# Lecture Notes: Reshaping an Antibody Fv Against a MoaD Family Protein

Target, a MoaD family protein from a Nitrososphaerales archaeon: MIKTQVRLLGDLREAMGKEKLEIELSSNLSLKELIEDKLLRYEKLEEHLIDPATKKIRTDIIILVNERSIESSIESEIVKDGDIITLAPVVAGG

Starting antibody Fv, with each chain numbered sequentially from its own first residue: VH: EVQLVESGGGLVQPGGSLRLSCAASGFTFSKSAMSWVRQAPGKGLEWVSVIYTGGSTTYADSVKGRFTISRHNSKNTLYLQMNSLRAEDTAVYYCARLQHGFDVWGQGTTVTVSS VL: DIVMTQSPSFLSASVGDRVTITCRASQGVDVVYLAWYQQKPGKAPKLLIYAASILQSGVPSRFSGSGSGTEFTLTISSLQPEDFATYYCQQFDEYSPITFGQGTKLEIK

Predicted complex (target, then binder):
């Protein structure tokens, strides 16, 4: 049993009504698989995570795993027990 | 190689207009938020404007109503249209990519507003 | 607007010194939106630290960042000749205008 936490900021936090999700996995998934299999089943989260024009995850979201940026791809990042995933929209300006 | 190159700076009189360009290469331009940041001679950094991937824009109060940020994704080019220029707009103008911070910067283009 | 105030504004130090620069925000900033930059004269700024504590690729390990809420620090553990520059903190927190600190000029003694 793998336990991981997802931090939600910005419109993601507002849509879900909480800053954190606790996610349990039966096996190690890629970050892409975690998002698609566990996060996108929340309709409110899907509405704010997915770019409706491209049908892909918004490119203006900062994604961190344990306080490091993922600079390659979400397909290559493997989620491990105790990982903290941060999803932070870039929504600065006034 | 990721690269940003600004152009279009020059000398202009107060009340004049100028358009800056920033040519981007080495990354998928359409998938990045892009920004202008300026620096007056001997002064610190001042954010000017940002344009997001979806096309929404925001501006610093000091330029709101006078400057317009825009982008042409198929040309990999960011623009800043500057109208009603003032002496205090004199600065080096940097083009920058906004990701987890301003992780890529151009070399800057100089705008001088002088009567 | 979130005002970022750096201290000190000017610092003179010797090669090998440990240097700490502080950035104070007028209201809380989530660490994910806090960054530090280095700028040398006549050059564009360079991202050093993002998310308050994470080194940008290619940045030497003598640089470190820490802090949360309203107080953040940049530390250089053993100053090198190439570290003499001006340093800026910066926030781009949600729904706020992007703001920089006023800068800290670090000069060789």
């Amino acid at each position: 049993m793998i336990k991981t936490q997802v931090r939600l900021l910005g419109d993601l936090r507002e849509a879900m009504g909480k800053e954190k999700l606790e996610i349990e996995l039966s096996s190690n998934l890629s970050l892409k698989e975690l998002i698609e299999d566990k996060l996108l089943r929340y309709e409110k989260l899907e509405e704010h995570l997915i770019d409706p024009a491209t049908k892909k995850i918004r490119t203006d979201i900062i994604i961190l795993v344990n306080e490091r940026s993922i600079e390659s791809s979400i397909e290559s990042e493997i989620v491990k027990d105790g990982d903290i995933i941060t999803l932070a929209p870039v929504v600065a300006g006034g | 190689e990721v690269q940003l190159v600004e152009s279009g700076g020059g000398l202009v009189q107060p009340g004049g207009s100028l358009r800056l360009s920033c040519a981007a290469s080495g990354f998928t331009f359409s998938k990045s938020a892009m920004s202008w940041v300026r620096q007056a001679p001997g002064k610190g950094l001042e954010w000017v404007s940002v344009i997001y991937t979806g096309g929404s824009t925001t501006y610093a109060d000091s330029v709101k109503g006078r400057f317009t940020i825009s982008r042409h994704n198929s040309k990999n080019t960011l623009y800043l249209q500057m109208n009603s220029l003032r002496a205090e707009d004199t600065a080096v103008y940097y083009c920058a990519r906004l990701q987890h911070g301003f992780d890529v910067w151009g070399q800057g283009t100089t705008v001088t507003v002088s009567s | 607007d979130i005002v970022m105030t750096q201290s000190p504004s000017f610092l003179s130090a010797s090669v090998g010194d440990r240097v700490t620069i502080t950035c104070r925000a007028s209201q809380g900033v989530d660490v994910v939106y806090l960054a530090w930059y280095q700028q040398k004269p006549g050059k564009a700024p360079k991202l050093l630290i993002y998310a308050a504590s994470i080194l940008q690729s290619g940045v030497p390990s003598r640089f470190s960042g820490s802090g949360s809420g309203t107080e953040f620090t940049l530390t250089i553990s053993s100053l090198q000749p190439e570290d003499f520059a001006t340093y800026y903190c910066q926030q781009f927190d949600e729904y706020s205008p992007i703001t920089f600190g006023q800068g800290t000029k670090l000069e060789i003694k």

All structures and binding effects described here were computed; none was measured in the laboratory.

## The light-chain CDR-L3 loop

The first mutant carried one substitution in CDR-L3, light-chain Phe92Met. It was predicted to be neutral against the starting design, which stayed the current lead. Phe92 had rested against target Ile62, whereas Met92 made only light contact with target Ile62, Val90 and Val91. Nearby, light-chain Tyr95 lost its backbone pairing with target Val91, while heavy-chain His100 gained contact with target Ile62. Methionine is also hydrophobic, which may be why the swap was tolerated.

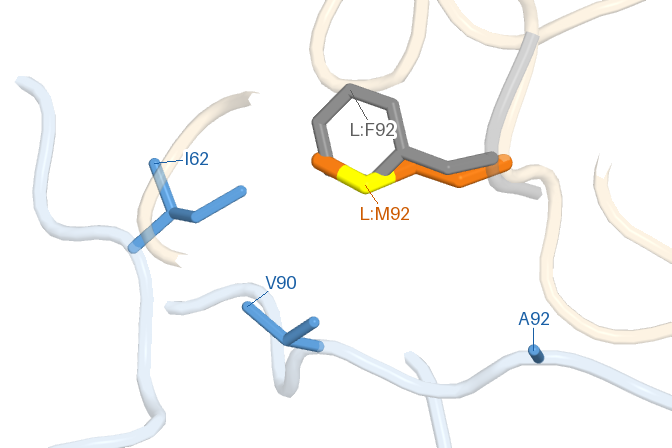
Light-chain Phe92Met, with the old side chain in gray, the new one in orange, and target residues Ile62, Val90 and Ala92 in blue. These views use one predicted model apiece and draw its polar contacts as dashes; only those that persist from model to model count as bonds in the text.

At the same position, the next mutant carried light-chain Phe92Trp. The calculation neither favored nor disfavored it, and the current lead was kept. Trp92 held the contact with target Ile62 and added target Val90. Elsewhere, heavy-chain Lys31 gained a salt bridge with target Asp51, but light-chain Asp30 lost its contact with target Leu9. One large aromatic ring had replaced another on a hydrophobic patch, so a small effect seems reasonable.

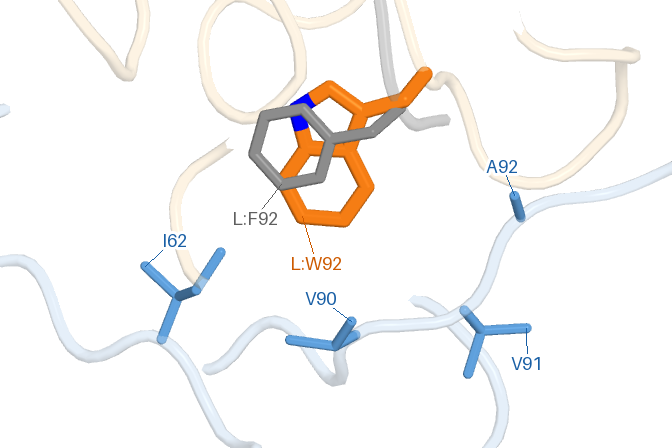
Light-chain Phe92Trp, with target residues Ile62, Val90, Val91 and Ala92.

Two neighboring CDR-L3 residues changed together in the next mutant: light-chain Tyr95Arg and Ser96Tyr. It was predicted to bind far more weakly, and was dropped. In the current lead, Tyr95 lay against target Val91 and paired with it backbone to backbone, and Ser96 paired the same way with target Gly93. The model found no reliable placement for the mutant, so its contacts could not be compared. Arg95 would have brought positive charge near target Arg13, a possible source of repulsion, but the two substitutions were not separated.

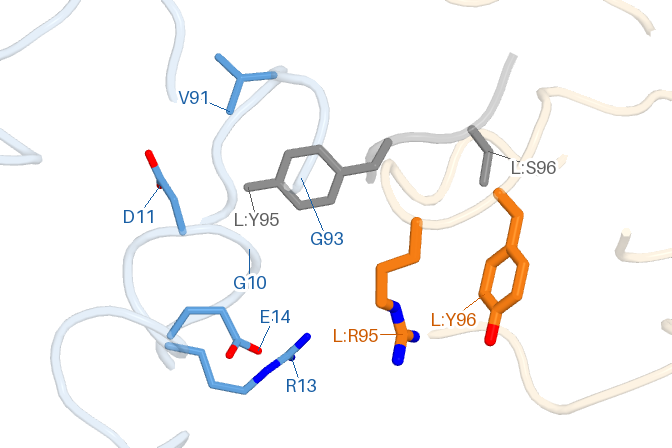
Light-chain Tyr95Arg and Ser96Tyr, with target residues Gly10, Asp11, Arg13, Glu14, Val91 and Gly93.

Light-chain Ser57Trp, in CDR-L2, was then paired with light-chain Tyr95Phe. This mutant was disfavored by the calculation, and the lead did not change. Ser57 had made no lasting contact with the target, while Tyr95 had the Val91 contacts already described. Phenylalanine keeps the ring of tyrosine but lacks its polar hydroxyl, which may have mattered. Again the modelled pose was unreliable, and the result could not be assigned to either substitution.

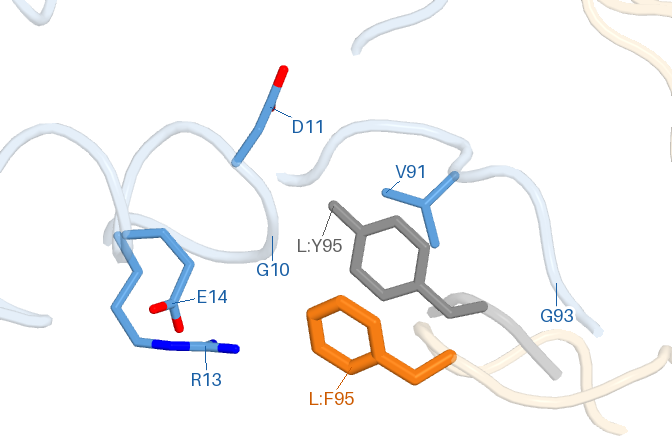
Light-chain Tyr95Phe, with target residues Gly10, Asp11, Arg13, Glu14, Val91 and Gly93.

## Heavy-chain CDR-H2 and the light-chain loops

In CDR-H2, a single substitution was made: heavy-chain Thr58His. The mutant was predicted to bind more tightly and became the current lead. Thr58 had touched target Gly93; His58 covered both Gly93 and Gly94, the last two residues of the target chain. Light-chain Phe92 also gained contact with target Val90. The larger, aromatic histidine probably offered more surface to a glycine tail that has no side chains of its own.

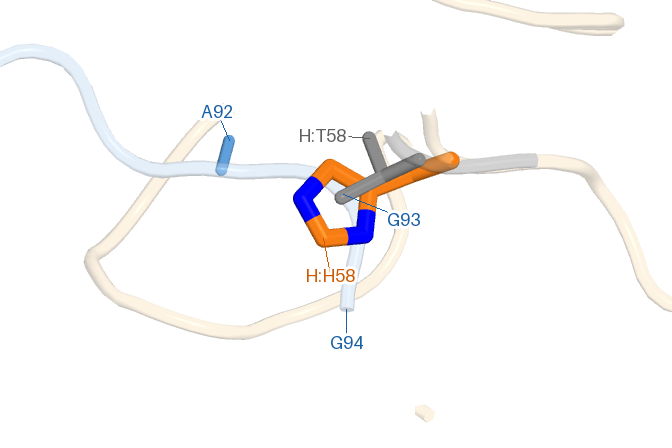
Heavy-chain Thr58His, with target residues Ala92, Gly93 and Gly94.

Built on that lead, the next mutant combined light-chain Asp30Tyr, in CDR-L1, with light-chain Tyr95Phe. It was predicted to be strongly deleterious, and the His58 design remained the lead. Asp30 had formed a salt bridge with target Arg7 and touched target Leu9. Tyrosine carries no negative charge to replace that salt bridge, a likely part of the loss. Tyr95Phe was present too, however, and without a dependable pose the two effects could not be divided.

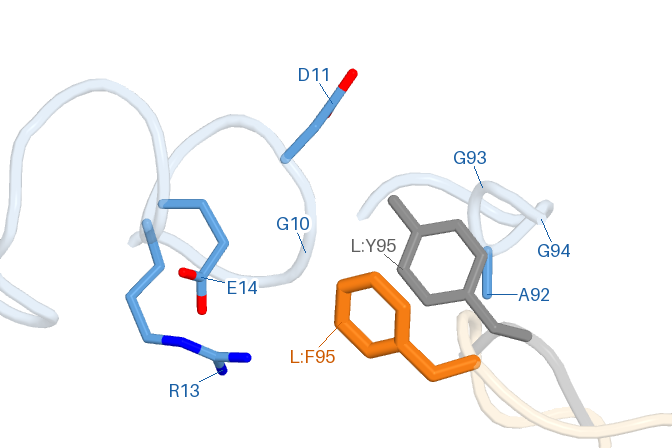
Light-chain Tyr95Phe, with target residues Gly10, Asp11, Arg13, Glu14, Ala92, Gly93 and Gly94.

Heavy-chain Tyr52Glu came next, also in CDR-H2. The calculation disfavored it, so it was not carried forward. Tyr52 had lain against target Val90 and Val91, and its side chain had hydrogen-bonded to the backbone of target Ala92. Glu52 kept the hydrogen bond but lost both valines. Light-chain Tyr95 and Phe92 also lost contacts with target Val91 and Val90, respectively. A charged side chain is a poor match for a valine surface, though the next result limits how far that argument goes.

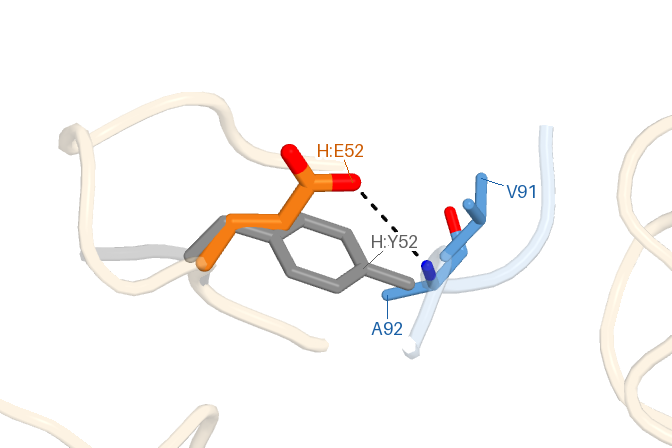
Heavy-chain Tyr52Glu, with the old binder laid onto the new pose and target residues Val91 and Ala92 drawn.

That next mutant put the other acidic residue at the same place, heavy-chain Tyr52Asp. This time the substitution was predicted to be harmless, and the lead stood. Asp52 touched target Val91 but no longer made the hydrogen bond to Ala92. There were gains elsewhere: heavy-chain Thr53 hydrogen-bonded to target Asp60, and light-chain Tyr50 to target Ser69. These may have offset the loss, but the contacts do not really explain why aspartate was tolerated and glutamate was not.

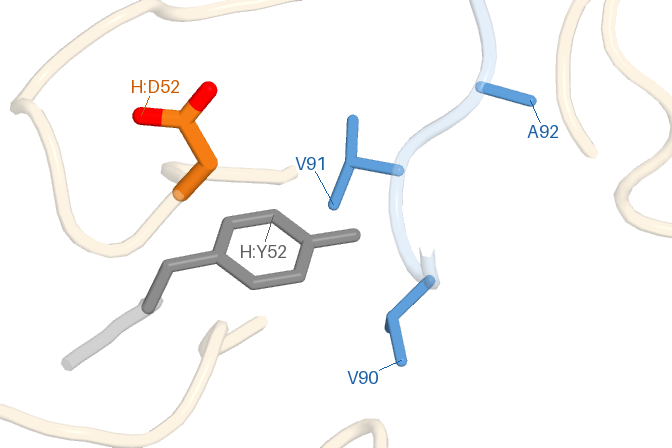
Heavy-chain Tyr52Asp, with target residues Val90, Val91 and Ala92.

Back in CDR-L3, light-chain Pro97Gln was tried alone. It was predicted to bind more weakly than the current lead, which was retained. Both the old and the new side chain only grazed target Gly93 and Gly94, so direct contacts at this position do not account for the drop. Light-chain Tyr95 did lose its contact with target Val91. Proline is rigid and glutamine flexible, so the loop may have been less well held, but this is only an inference.

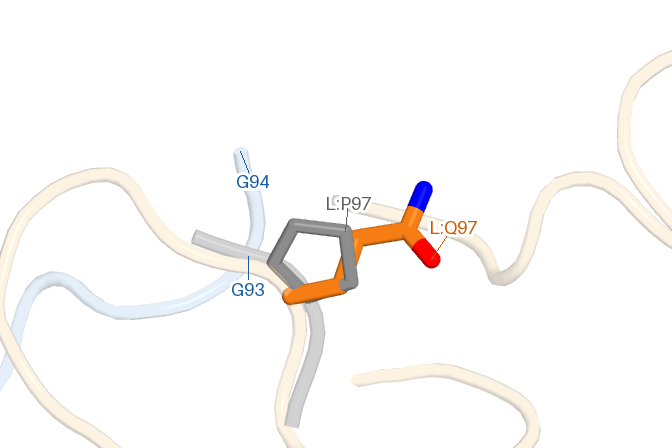
Light-chain Pro97Gln, with target residues Gly93 and Gly94.

Heavy-chain His58Tyr was next joined to light-chain Ser96Tyr. The pair was predicted to be harmful, and His58 and Ser96 were both kept. Tyr58 still covered target Gly93 and Gly94, and Tyr96 still paired with Gly93 through its backbone. What disappeared was contact with target Val91, from both light-chain Glu94 and light-chain Tyr95. Bulky Tyr96 may have disturbed its neighbors in the loop, but no mutant tested either substitution by itself.

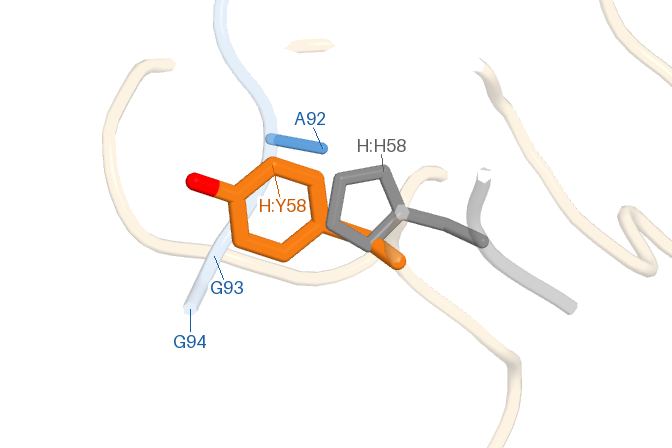
Heavy-chain His58Tyr, with target residues Ala92, Gly93 and Gly94.

Another cross-chain pair followed: heavy-chain Thr53Phe with light-chain Ser96Thr. Together they were favored by the calculation, and this mutant became the current lead. Thr53 had made no lasting contact in the previous lead, whereas Phe53 lay against target Asp60. Thr96 kept the backbone pairing with target Gly93 and extended it to Gly94. Light-chain Tyr50 also gained a hydrogen bond to target Ser69. The added size of Phe53 probably helped it reach the target, but credit for the gain has to be shared.

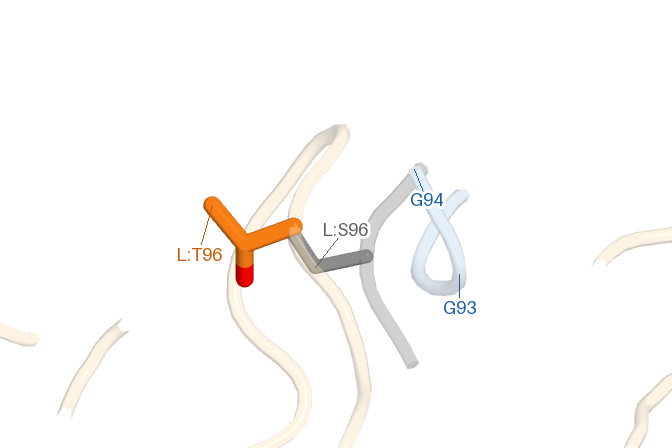
Light-chain Ser96Thr, with target residues Gly93 and Gly94.

The new lead was then altered at heavy-chain Phe53Trp and light-chain Val32Leu. This mutant was predicted to bind far more weakly, and Phe53 and Val32 stayed. Phe53 had its contact with target Asp60, while Val32, in CDR-L1, sat among target Ile62, Leu64 and Ala88. Both new side chains are larger than the old ones, so crowding is possible. No trustworthy pose was available to test that idea or to show which substitution did the damage.

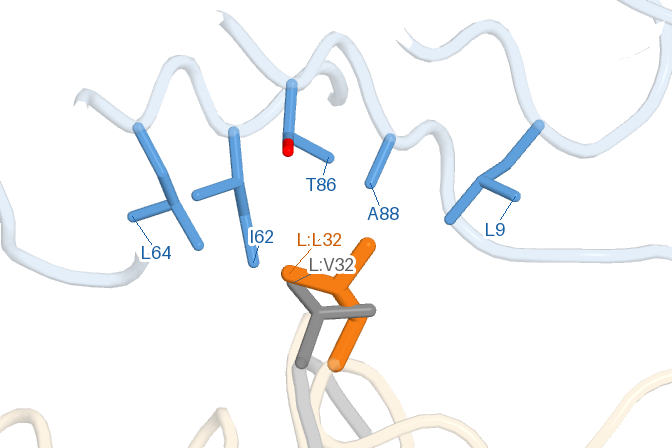
Light-chain Val32Leu, with target residues Leu9, Ile62, Leu64, Thr86 and Ala88.

## The light-chain CDR-L1 loop

Light-chain Tyr33Ser, a lone substitution in CDR-L1, was examined next. It was predicted to be severely harmful and was left behind. In the current lead, Tyr33 lay against target Leu9 and Ala88, and its side chain hydrogen-bonded to the backbone of target Pro89. Ser33 made no lasting contact, and the whole binder was modelled in a different pose. Serine has a hydroxyl but no ring, which suggests that a polar group alone could not do this job.

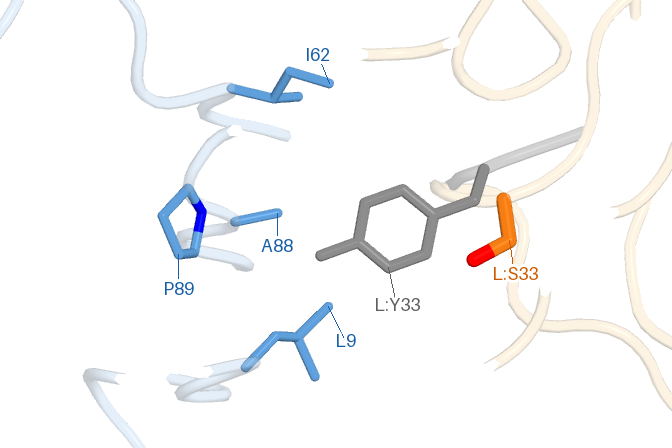
Light-chain Tyr33Ser, with target residues Leu9, Ile62, Ala88 and Pro89.

Two positions earlier in the same loop, the next mutant carried light-chain Val31Phe. The calculation favored it, and it took over as the current lead. Val31 had made no steady contact with the target, while Phe31 reached target Arg7 and Glu67. A large aromatic ring can lie against the side chains of charged residues, which probably explains the gain.

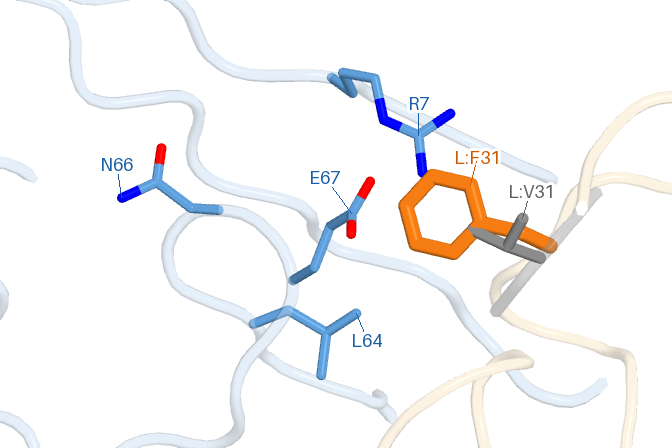
Light-chain Val31Phe, with target residues Arg7, Leu64, Asn66 and Glu67.

Light-chain Phe31Leu then revisited that position. It was predicted to be deleterious relative to the Phe31 lead, which was kept. Leu31 still touched target Glu67 but lost target Arg7. Leucine is hydrophobic but smaller and not aromatic, so the result is consistent with a benefit from the ring itself.

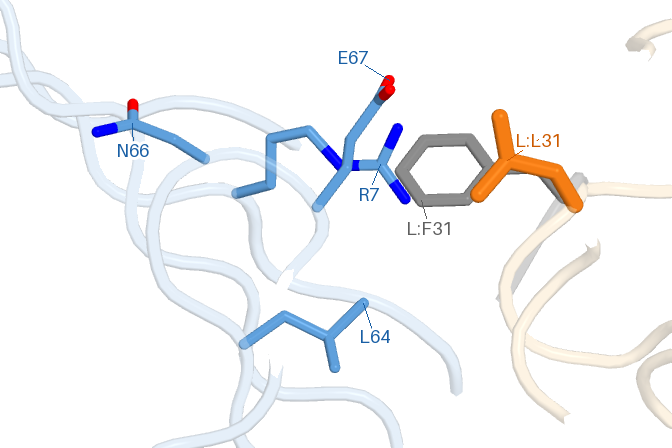
Light-chain Phe31Leu, with target residues Arg7, Leu64, Asn66 and Glu67.

Position 33 was also revisited, with light-chain Tyr33Ala. A large loss was predicted, and Tyr33 remained in the lead. Alanine has neither the ring that met target Leu9 and Ala88 nor the hydroxyl that could bond to the backbone of Pro89. The model gave no firm pose, but the removal of both features offers a simple explanation.

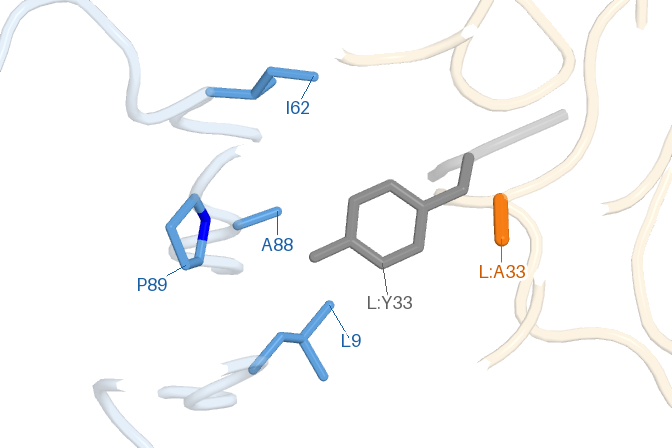
Light-chain Tyr33Ala, with target residues Leu9, Ile62, Ala88 and Pro89.

## CDR-L2 with CDR-L3, and the base of CDR-H2

Light-chain Ile54Val, in CDR-L2, was combined with light-chain Tyr95Glu, in CDR-L3. The mutant was disfavored by the calculation and did not advance. Val54 kept target Arg68 but lost Glu67. Tyr95 had by then gained a wide set of contacts: target Gly10, Glu14 and Val91, with hydrogen bonds to Glu14 and to the backbone of Asp11. Glu95 kept only faint contact with target Val91, Ala92 and Gly94. Negative charge near Asp11 and Glu14 was probably unwelcome, although Ile54Val may have contributed.

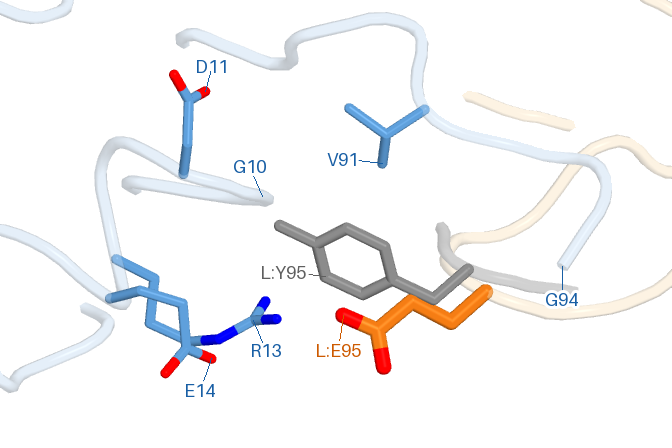
Light-chain Tyr95Glu, with target residues Gly10, Asp11, Arg13, Glu14, Val91 and Gly94.

Heavy-chain Val50Ile was a single substitution in CDR-H2. It was predicted to be neutral, so the lead was unchanged. Val50 had made slight contact with target Ala92 and Gly93, and Ile50 made slight contact with Ala92 alone. The two side chains are similar in character, and neither did much at the interface.

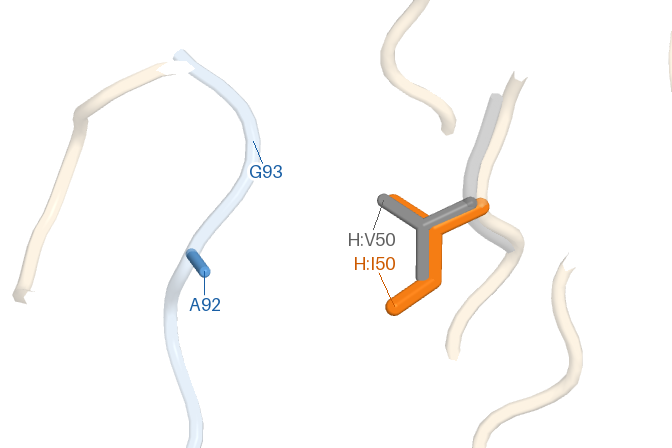
Heavy-chain Val50Ile, with target residues Ala92 and Gly93.

## The final design

The overall best was the Phe31 lead, which combined heavy-chain Thr53Phe and Thr58His with light-chain Val31Phe and Ser96Thr. It was predicted to bind far more tightly than the starting design.

Final design: VH: EVQLVESGGGLVQPGGSLRLSCAASGFTFSKSAMSWVRQAPGKGLEWVSVIYFGGSTHYADSVKGRFTISRHNSKNTLYLQMNSLRAEDTAVYYCARLQHGFDVWGQGTTVTVSS VL: DIVMTQSPSFLSASVGDRVTITCRASQGVDFVYLAWYQQKPGKAPKLLIYAASILQSGVPSRFSGSGSGTEFTLTISSLQPEDFATYYCQQFDEYTPITFGQGTKLEIK

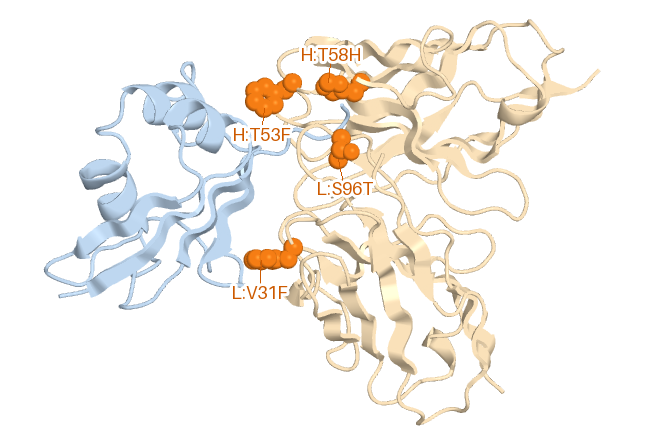
The whole final complex, with the target in pale blue, the binder in pale orange, and the side chains that differ from the start as orange spheres.

## What this target wants from a binder

The clearest requirement was light-chain Tyr33. Serine and alanine, each tested alone, were both predicted to be very costly, so the predictions favor keeping a side chain with both a ring and a hydroxyl there. At light-chain position 31 they favor phenylalanine over valine or leucine, beside target Arg7 and Glu67.

Along the target's tail, heavy-chain His58 was favored over threonine; tyrosine was tested only alongside another change. Heavy-chain Tyr52 is a sound choice against target Val90 and Val91: aspartate was tolerated, but glutamate was not. Light-chain Pro97 is best kept. Light-chain position 92 accepted several large hydrophobic side chains, and heavy-chain position 50 accepted valine or isoleucine.

Other lessons are less certain. Every replacement of light-chain Tyr95 was predicted to hurt, but always with a second substitution present, so caution is advised there rather than a firm rule. The same doubt covers light-chain Asp30 and Val32. Heavy-chain Phe53 and light-chain Thr96 were favored only as a pair. Light-chain Glu94, which formed a salt bridge with target Arg13, was never varied, but its charge suits that site.

Overall, the predictions favor aromatic side chains on the exposed tail and near Arg7, hydrophobic ones around Ile62, and negative charge only where a target arginine can meet it.